The antibody Fv covered a patch of a stress responsive alpha-beta barrel domain protein from Verrucomicrobiota. This surface consisted mostly of loops, where charged side chains lay alongside prolines and a phenylalanine. All structures and binding effects described here were computed, and none was measured.

Target sequence: MLTHTVIFRTRRADKVALIREGLETLRNIEGVAFFHCGEPAPSPRPVVDDFFDCALVVAFEDDEAGLKRYSEHPIHVKFVEDYLKPAEGKLLVYDIKNFQK

Starting Fv: VH: DVQLQESGPSLVKPSQTLSLTCSVTGDSIIISIWSWIRKFPGNRLEYMGYVDEDGDTYYNPSLKSRISITRDTSKNQYYLDLNSVTTEDTATYYCANQGGDYWGQGTLVTVSA VL: DIVLTQSPATLSVTPGNSVSLSCRASQSVSTKLHWYQQKSHESPRLLIKAANVLMSGIPSRFSGSGSGTDFTLSINSVETEDFGMYFCQQYYDLPWTFGGGTKLEIK

Predicted complex (target, then binder):
Amino acid sequence: MLTHTVIFRTRRADKVALIREGLETLRNIEGVAFFHCGEPAPSPRPVVDDFFDCALVVAFEDDEAGLKRYSEHPIHVKFVEDYLKPAEGKLLVYDIKNFQK
Amino acid sequence: DVQLQESGPSLVKPSQTLSLTCSVTGDSIIISIWSWIRKFPGNRLEYMGYVDEDGDTYYNPSLKSRISITRDTSKNQYYLDLNSVTTEDTATYYCANQGGDYWGQGTLVTVSA
Amino acid sequence: DIVLTQSPATLSVTPGNSVSLSCRASQSVSTKLHWYQQKSHESPRLLIKAANVLMSGIPSRFSGSGSGTDFTLSINSVETEDFGMYFCQQYYDLPWTFGGGTKLEIK
């Protein structure tokens, strides 16, 4: 399984609104094992980095093949062009696979 | 624990550059966003700007032409330069992390002829 | 810029009584608002993050509420160490801004 996690830091309210709208469109991409997007859950714990604007987590049972299919999906291509690029925000991306045996 | 300490001159002449250092201990500056904030006489606070994890900066538009924030990751320090100061720049200057849980003790800078 | 208006400017209270401090934003800031305490000759101290999250080490007599444009900091049974300045700060939109402060003083 591959889990694809993206943290968005856009800083400006109109840019956050734009990314948030775009993330909801990604929810319509089929063939994923899990999809969640949302905003920070604030925490008083110093180890928790809750200073970002929004995030998504998506998972694929077929690892890199699933990520490629997701990334090339027409909805995802439109997300990049109509939401991500115009927002001009920063991304932090973590891709996680099962421990090797 | 994380600690921040401002250092620099307490007196600067008009038209000169105000330069301050923030020394950070207990954590690395490459993992967070670091701010400069000042408090004017009369208790008005102003957010000046930040340097982020990638070394990119934001400057308050009220200061954008005069302010520069830089960092030295090898020294775990970040810096404020404020150009062309006037007496209106007299304030207590703080360094802080973006979350607001860690602040330096503050340094009073007086701009006077 | 988002303007934060704090009221009252000064609040006189007898220790043991409870108080509420107001912060109003010129436009919605969602829940992206912090509360700070600052005593004389000290640095600001974060009390409440994100409108209502009490920071570790802050006494439970402090609480925050509100969202959008109207926010309240409440102090139940004020103690003598609570006197000082209180500031709200929004981090919803750049530039991030502070309120003008409320001075809490002994009656």
């Amino acid at each position: 399984m591959l889990t694809h996690t993206v943290i968005f830091r856009t800083r400006r309210a109109d840019k956050v609104a734009l990314i948030r709208e775009g993330l909801e469109t990604l929810r319509n991409i089929e063939g994923v094992a899990f999809f969640h997007c949302g905003e920070p859950a604030p925490s008083p714990r110093p180890v928790v980095d809750d200073f970002f604007d929004c995030a998504l987590v998506v998972a694929f049972e077929d690892d890199e093949a699933g990520l490629k299919r997701y990334s090339e999906h027409p909805i995802h291509v439109k997300f990049v062009e109509d939401y991500l690029k115009p927002a001009e925000g920063k991304l932090l991306v973590y891709d996680i696979k099962n421990f090797q045996k | 624990d994380v600690q921040l300490q401002e250092s620099g001159p307490s007196l600067v002449k008009p038209s000169q550059t105000l330069s301050l250092t923030c020394s950070v201990t207990g954590d690395s500056i490459i993992i967070s966003i670091w701010s400069w904030i000042r408090k004017f006489p009369g208790n008005r606070l102003e957010y000046m700007g930040y340097v982020d994890e990638d070394g990119d900066t934001y400057y308050n538009p009220s200061l954008k032409s005069r302010i520069s924030i830089t960092r030295d990751t090898s020294k775990n320090q970040y810096y404020l330069d404020l150009n062309s100061v006037t007496t209106e720049d007299t304030a207590t200057y703080y360094c802080a992390n973006q979350g607001g849980d860690y602040w330096g003790q503050g340094t009073l800078v007086t701009v006077s002829a | 810029d988002i303007v934060l208006t704090q009221s009252p400017a000064t609040l006189s209270v007898t220790p043991g009584n409870s108080v509420s401090l107001s912060c109003r934003a010129s436009q919605s800031v969602s829940t992206k608002l912090h509360w700070y305490q600052q005593k004389s000759h000290e640095s600001p101290r974060l009390l409440i993050k994100a409108a209502n999250v009490l920071m570790s080490g802050i006494p439970s007599r402090f609480s925050g509420s509100g969202s959008g444009t109207d926010f309240t900091l409440s102090i139940n049974s004020v103690e003598t160490e609570d006197f000082g300045m209180y500031f709200c700060q929004q981090y919803y939109d750049l530039p991030w801004t502070f309120g003008g402060g409320t001075k809490l003083e002994i009656k």

Residues are numbered sequentially along each chain, not by an antibody scheme, and those of the antibody are marked heavy or light.

At the start, acidic residues in heavy CDR-H2 paired with target R9 and K90, while heavy I33, heavy Q98 and light W96 gathered around target F51. Light CDR-L3 lay along target R11 to A13, and CDR-L2 covered target P42 to P44. Each round was compared with the reference, the best design up to that point.

## Round 1: light Y92E

Light Y92E weakened the modelled interaction. Both tyrosine and glutamate rested against target A13, so the contact survived but changed character. An alanine methyl group probably suited an aromatic neighbour better than a charged one.

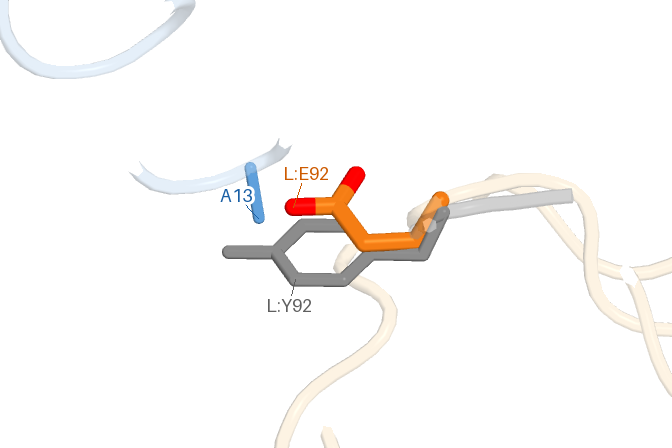
Light Y92E is shown beside target A13, with the old side chain gray, the new one orange and the target blue. Throughout, dashed lines are the polar contacts of just the one model drawn; the text follows the consensus of the predictions, so the two can differ.

## Round 2: heavy Y58W

Heavy Y58W left the modelled interaction about the same and was not kept. The CDR-H2 tyrosine had only grazed target R12, and tryptophan found no lasting partner. A hydrogen bond from heavy Y50 to target R11 also disappeared, at no evident net cost.

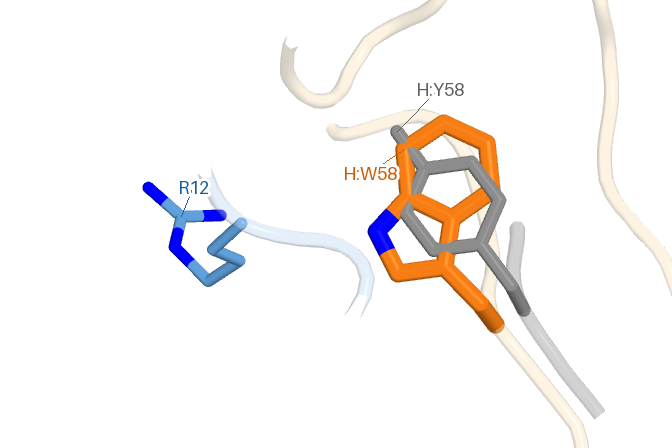
Heavy Y58W is shown with target R12.

## Round 3: light D93E

With light D93E, the modelled interaction became weaker. Aspartate had nestled against target A13 and hydrogen-bonded to its backbone, whereas glutamate hardly reached it. Since the charge was unchanged, the extra methylene probably spoiled the geometry.

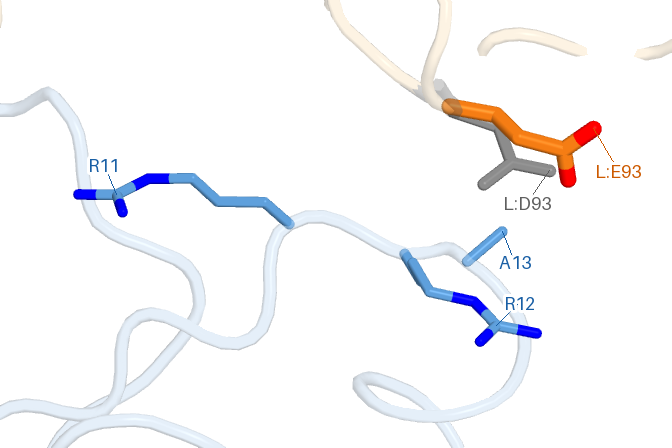
Light D93E is shown with target R11, R12 and A13.

## Round 4: heavy D54E

Heavy D54E made no appreciable difference to the modelled interaction, and the reference stood. Either acid formed a salt bridge with target K90. A flexible lysine can plausibly accommodate a longer partner more easily than a backbone group can.

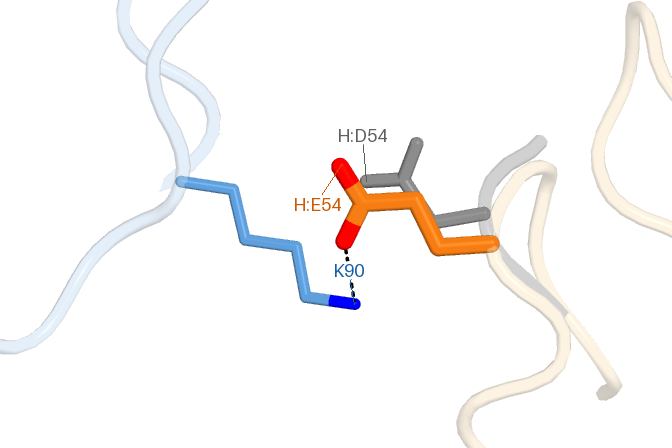
Heavy D54E is shown with target K90.

## Round 5: light W96L

The modelled interaction held roughly steady with light W96L, which was not retained. Leucine gave up the tryptophan's contact with target F51, while light S56 gained a hydrogen bond to the backbone of target P44. The two changes may have offset each other.

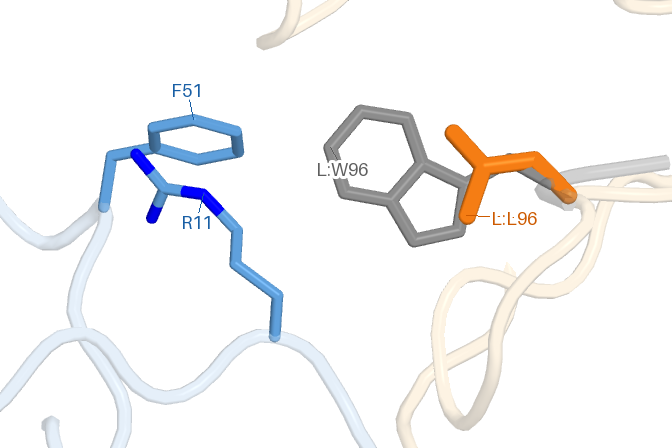
Light W96L is shown with target R11 and F51.

## Round 6: heavy D54G

Heavy D54G gave a weaker modelled interaction. Glycine removed the carboxylate that had paired with target K90 and may have loosened the loop. The complex could not be placed with confidence, however, so this explanation remained tentative.

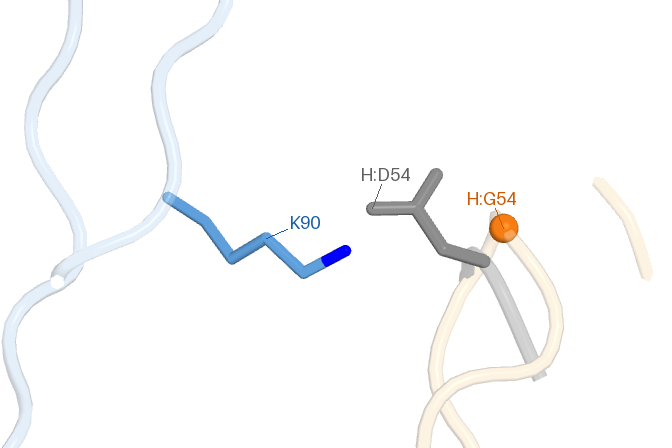
Heavy D54G is shown with target K90.

## Round 7: heavy W34L

Heavy W34L strengthened the modelled interaction and entered the reference. Neither side chain at this CDR-H1 position made sustained contact with the target, so the contacts did not explain the gain. An indirect effect on the loop carrying heavy I33 was one possibility.

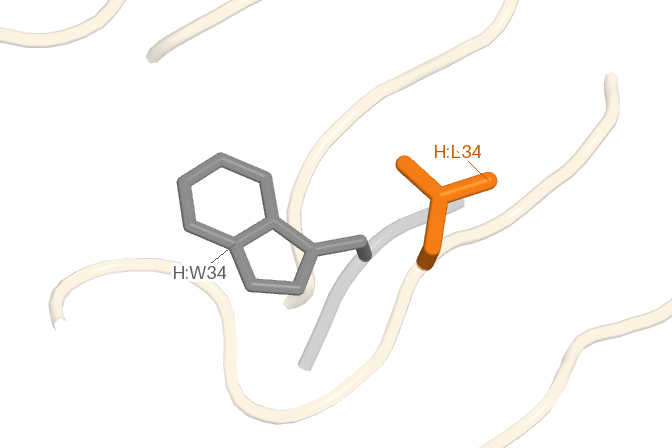
Heavy W34L is shown with no target residue near enough to draw.

## Round 8: light D93E

Tried again with heavy L34 in place, light D93E once more made the modelled interaction weaker. As before, the hydrogen bond to the target A13 backbone vanished, along with most of the packing. The repeat supported a preference for the shorter acid.

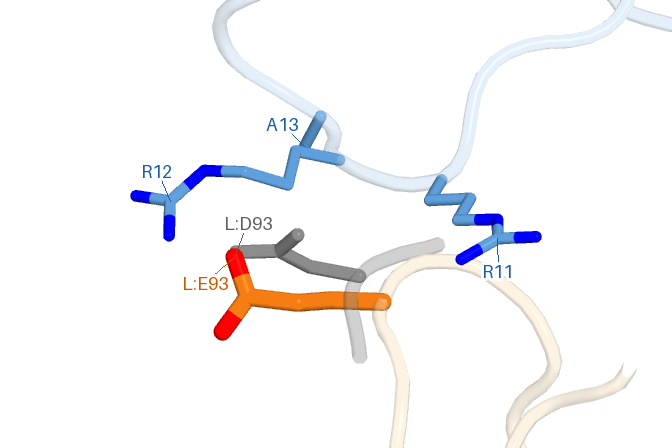
Light D93E is shown near target R11, R12 and A13.

## Round 9: light W96F

The modelled interaction grew stronger with light W96F, which was carried forward. Unlike leucine, phenylalanine preserved the contact with target F51, suggesting that a compact aromatic ring fitted best.

Changes elsewhere may also have contributed. Heavy S32 gained a hydrogen bond to target D49, heavy D52 a salt bridge to target R9, and light K49 a contact with target P42. Light K32 lost its salt bridge to target D53.

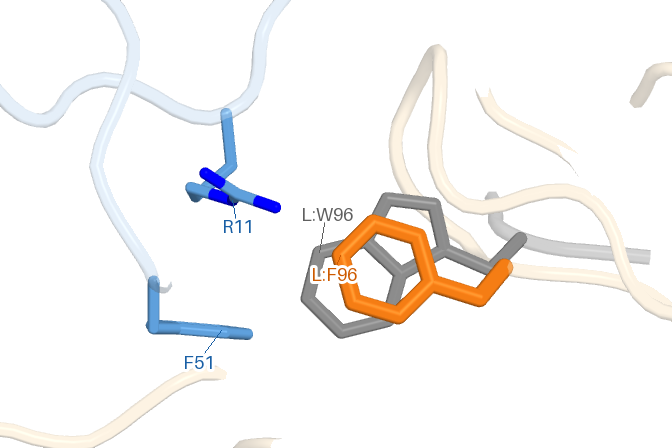
Light W96F is shown with target R11 and F51.

## Round 10: light Y91R

Light Y91R made the modelled interaction weaker. Tyrosine had just brushed target R11, and arginine made only glancing contact with target R11 and F51. Light D93 gained a salt bridge to target R12, but heavy S32 lost its bond to target D49. A positive charge so near target R11 was probably unfavorable.

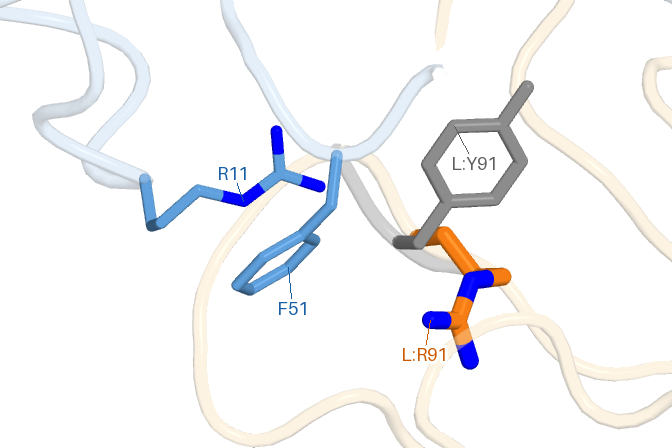
Light Y91R is shown with target R11 and F51.

## Round 11: light Y92N

A weaker modelled interaction followed light Y92N. Asparagine merely skimmed target R11 to A13, where tyrosine had lain against A13. Light D93 and light K49 lost packing contacts and heavy S32 its hydrogen bond, although light K32 regained its salt bridge. Together with round 1, this suggested that the ring helped seat CDR-L3.

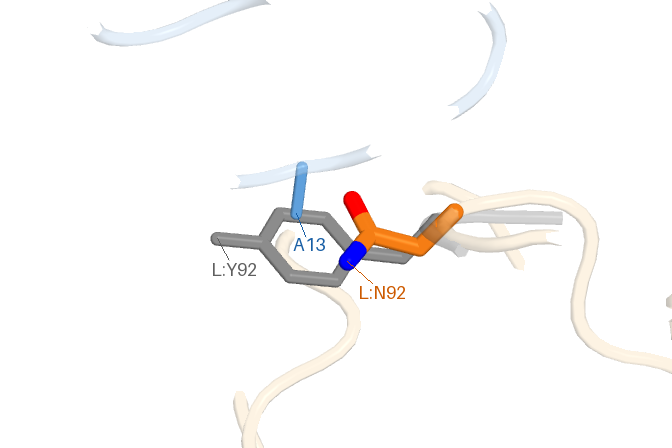
Light Y92N is shown with target A13.

## Round 12: heavy S32Y

Heavy S32Y weakened the modelled interaction. Tyrosine kept serine's hydrogen bond to target D49, added one to target R9 and lay against both. Light K32 and light V53 also gained contacts.

However, heavy D52 lost its salt bridge to target R9, light K49 its contact with target P42, and light L94 its backbone hydrogen bond with target R11. The larger residue may have won local contacts at the expense of the overall fit.

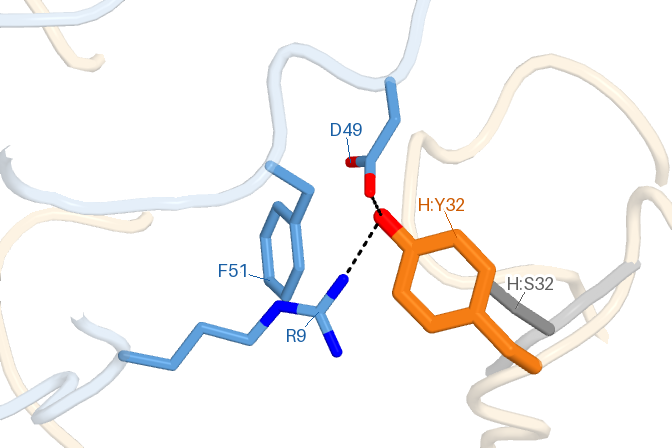
Heavy S32Y is shown with target R9, D49 and F51.

## Round 13: light Y91D

Light Y91D produced a stronger modelled interaction and joined the reference. Aspartate turned a marginal contact with target R11 into a salt bridge, and heavy D101 settled against target P46. The gain came despite light K32 now lying near the like charge of target R11. Since arginine at light 91 had done the opposite, charge complementarity was the likely reason.

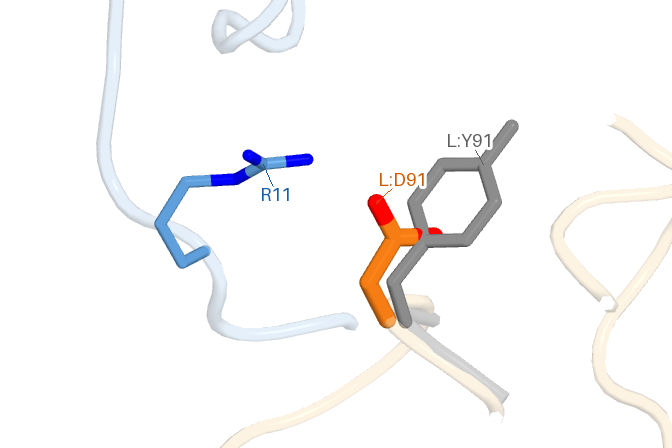
Light Y91D is shown with target R11.

## Round 14: heavy Y50K

The modelled interaction became far weaker with heavy Y50K. In the current reference, this CDR-H2 tyrosine leaned against target F51. Lysine made no stable contact, and heavy D101 parted from target P46. A flexible, charged chain was probably a poor substitute for the ring.

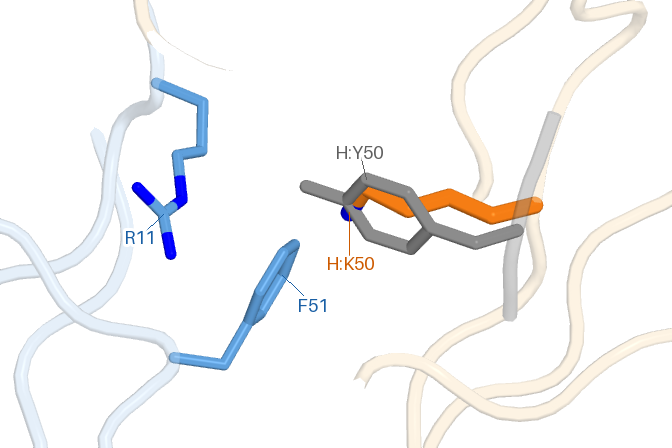
Heavy Y50K is shown with target R11 and F51.

## Round 15: heavy Y50R

Heavy Y50R greatly weakened the modelled interaction. Arginine also lost the contact with target F51, and heavy D101 again left target P46. New packing between light D91 and target F51 did not compensate. Both substitutions pointed to a need for the ring, a penalty for positive charge near target R11, or both.

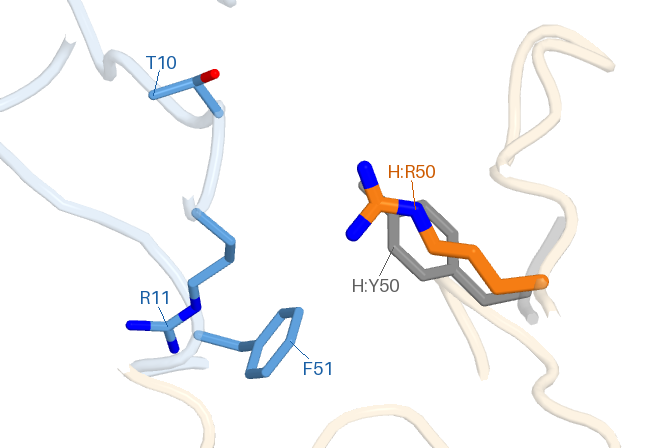
Heavy Y50R is shown with target T10, R11 and F51.

## Round 16: heavy E53Q

After heavy E53Q the modelled interaction was essentially unchanged, and the reference kept its glutamate. Glutamine lost the salt bridge to target R9 and formed no steady replacement. That bridge may have been dispensable because heavy D52 also paired with the same arginine.

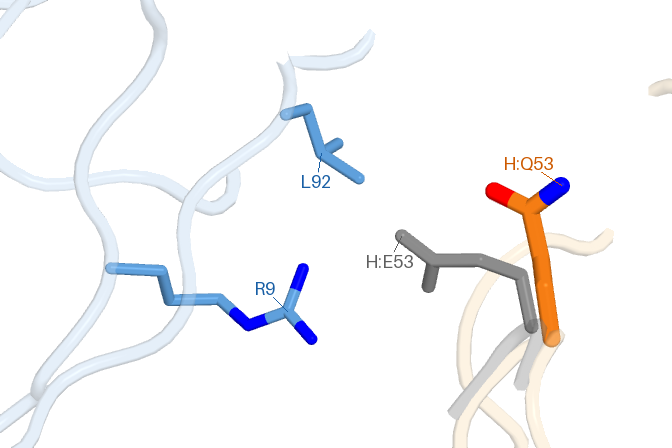
Heavy E53Q is shown with target R9 and L92.

## The resulting design

The best design carried heavy W34L + light Y91D + light W96F. Its modelled interaction was far stronger than that of the starting Fv, and its interface was predicted with confidence.

Final Fv: VH: DVQLQESGPSLVKPSQTLSLTCSVTGDSIIISILSWIRKFPGNRLEYMGYVDEDGDTYYNPSLKSRISITRDTSKNQYYLDLNSVTTEDTATYYCANQGGDYWGQGTLVTVSA VL: DIVLTQSPATLSVTPGNSVSLSCRASQSVSTKLHWYQQKSHESPRLLIKAANVLMSGIPSRFSGSGSGTDFTLSINSVETEDFGMYFCQQDYDLPFTFGGGTKLEIK

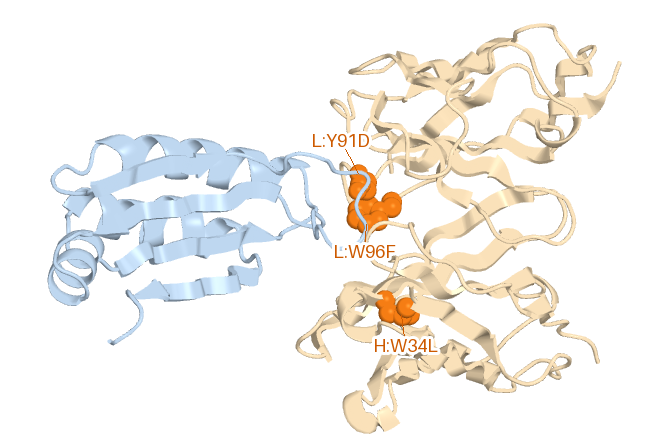
The whole final complex is shown with the target pale blue, the binder pale orange and the side chains that differ from the start as orange spheres.

## What this target wants

The predictions favored acids facing the target's basic residues: light D91 for target R11, and heavy D52, D54 and D56 around target K90, with heavy D52 also reaching target R9. Heavy 54 accepted either acid, while heavy 53 could give up its charge.

Around target F51, they favored aromatic rings, with tyrosine at heavy 50 and phenylalanine at light 96. At target A13 they preferred tyrosine at light 92 and the short aspartate at light 93. In CDR-H1, a small serine at heavy 32 suited target D49, and leucine was preferred at heavy 34 for reasons the contacts did not reveal. The CDR-L2 contacts with the target's prolines went untested.

The predictions argued most strongly against a basic residue at heavy 50. They also disfavored arginine at light 91, glutamate or asparagine at light 92, a longer acid at light 93, a bulky ring at heavy 32 and, with less structural certainty, glycine at heavy 54.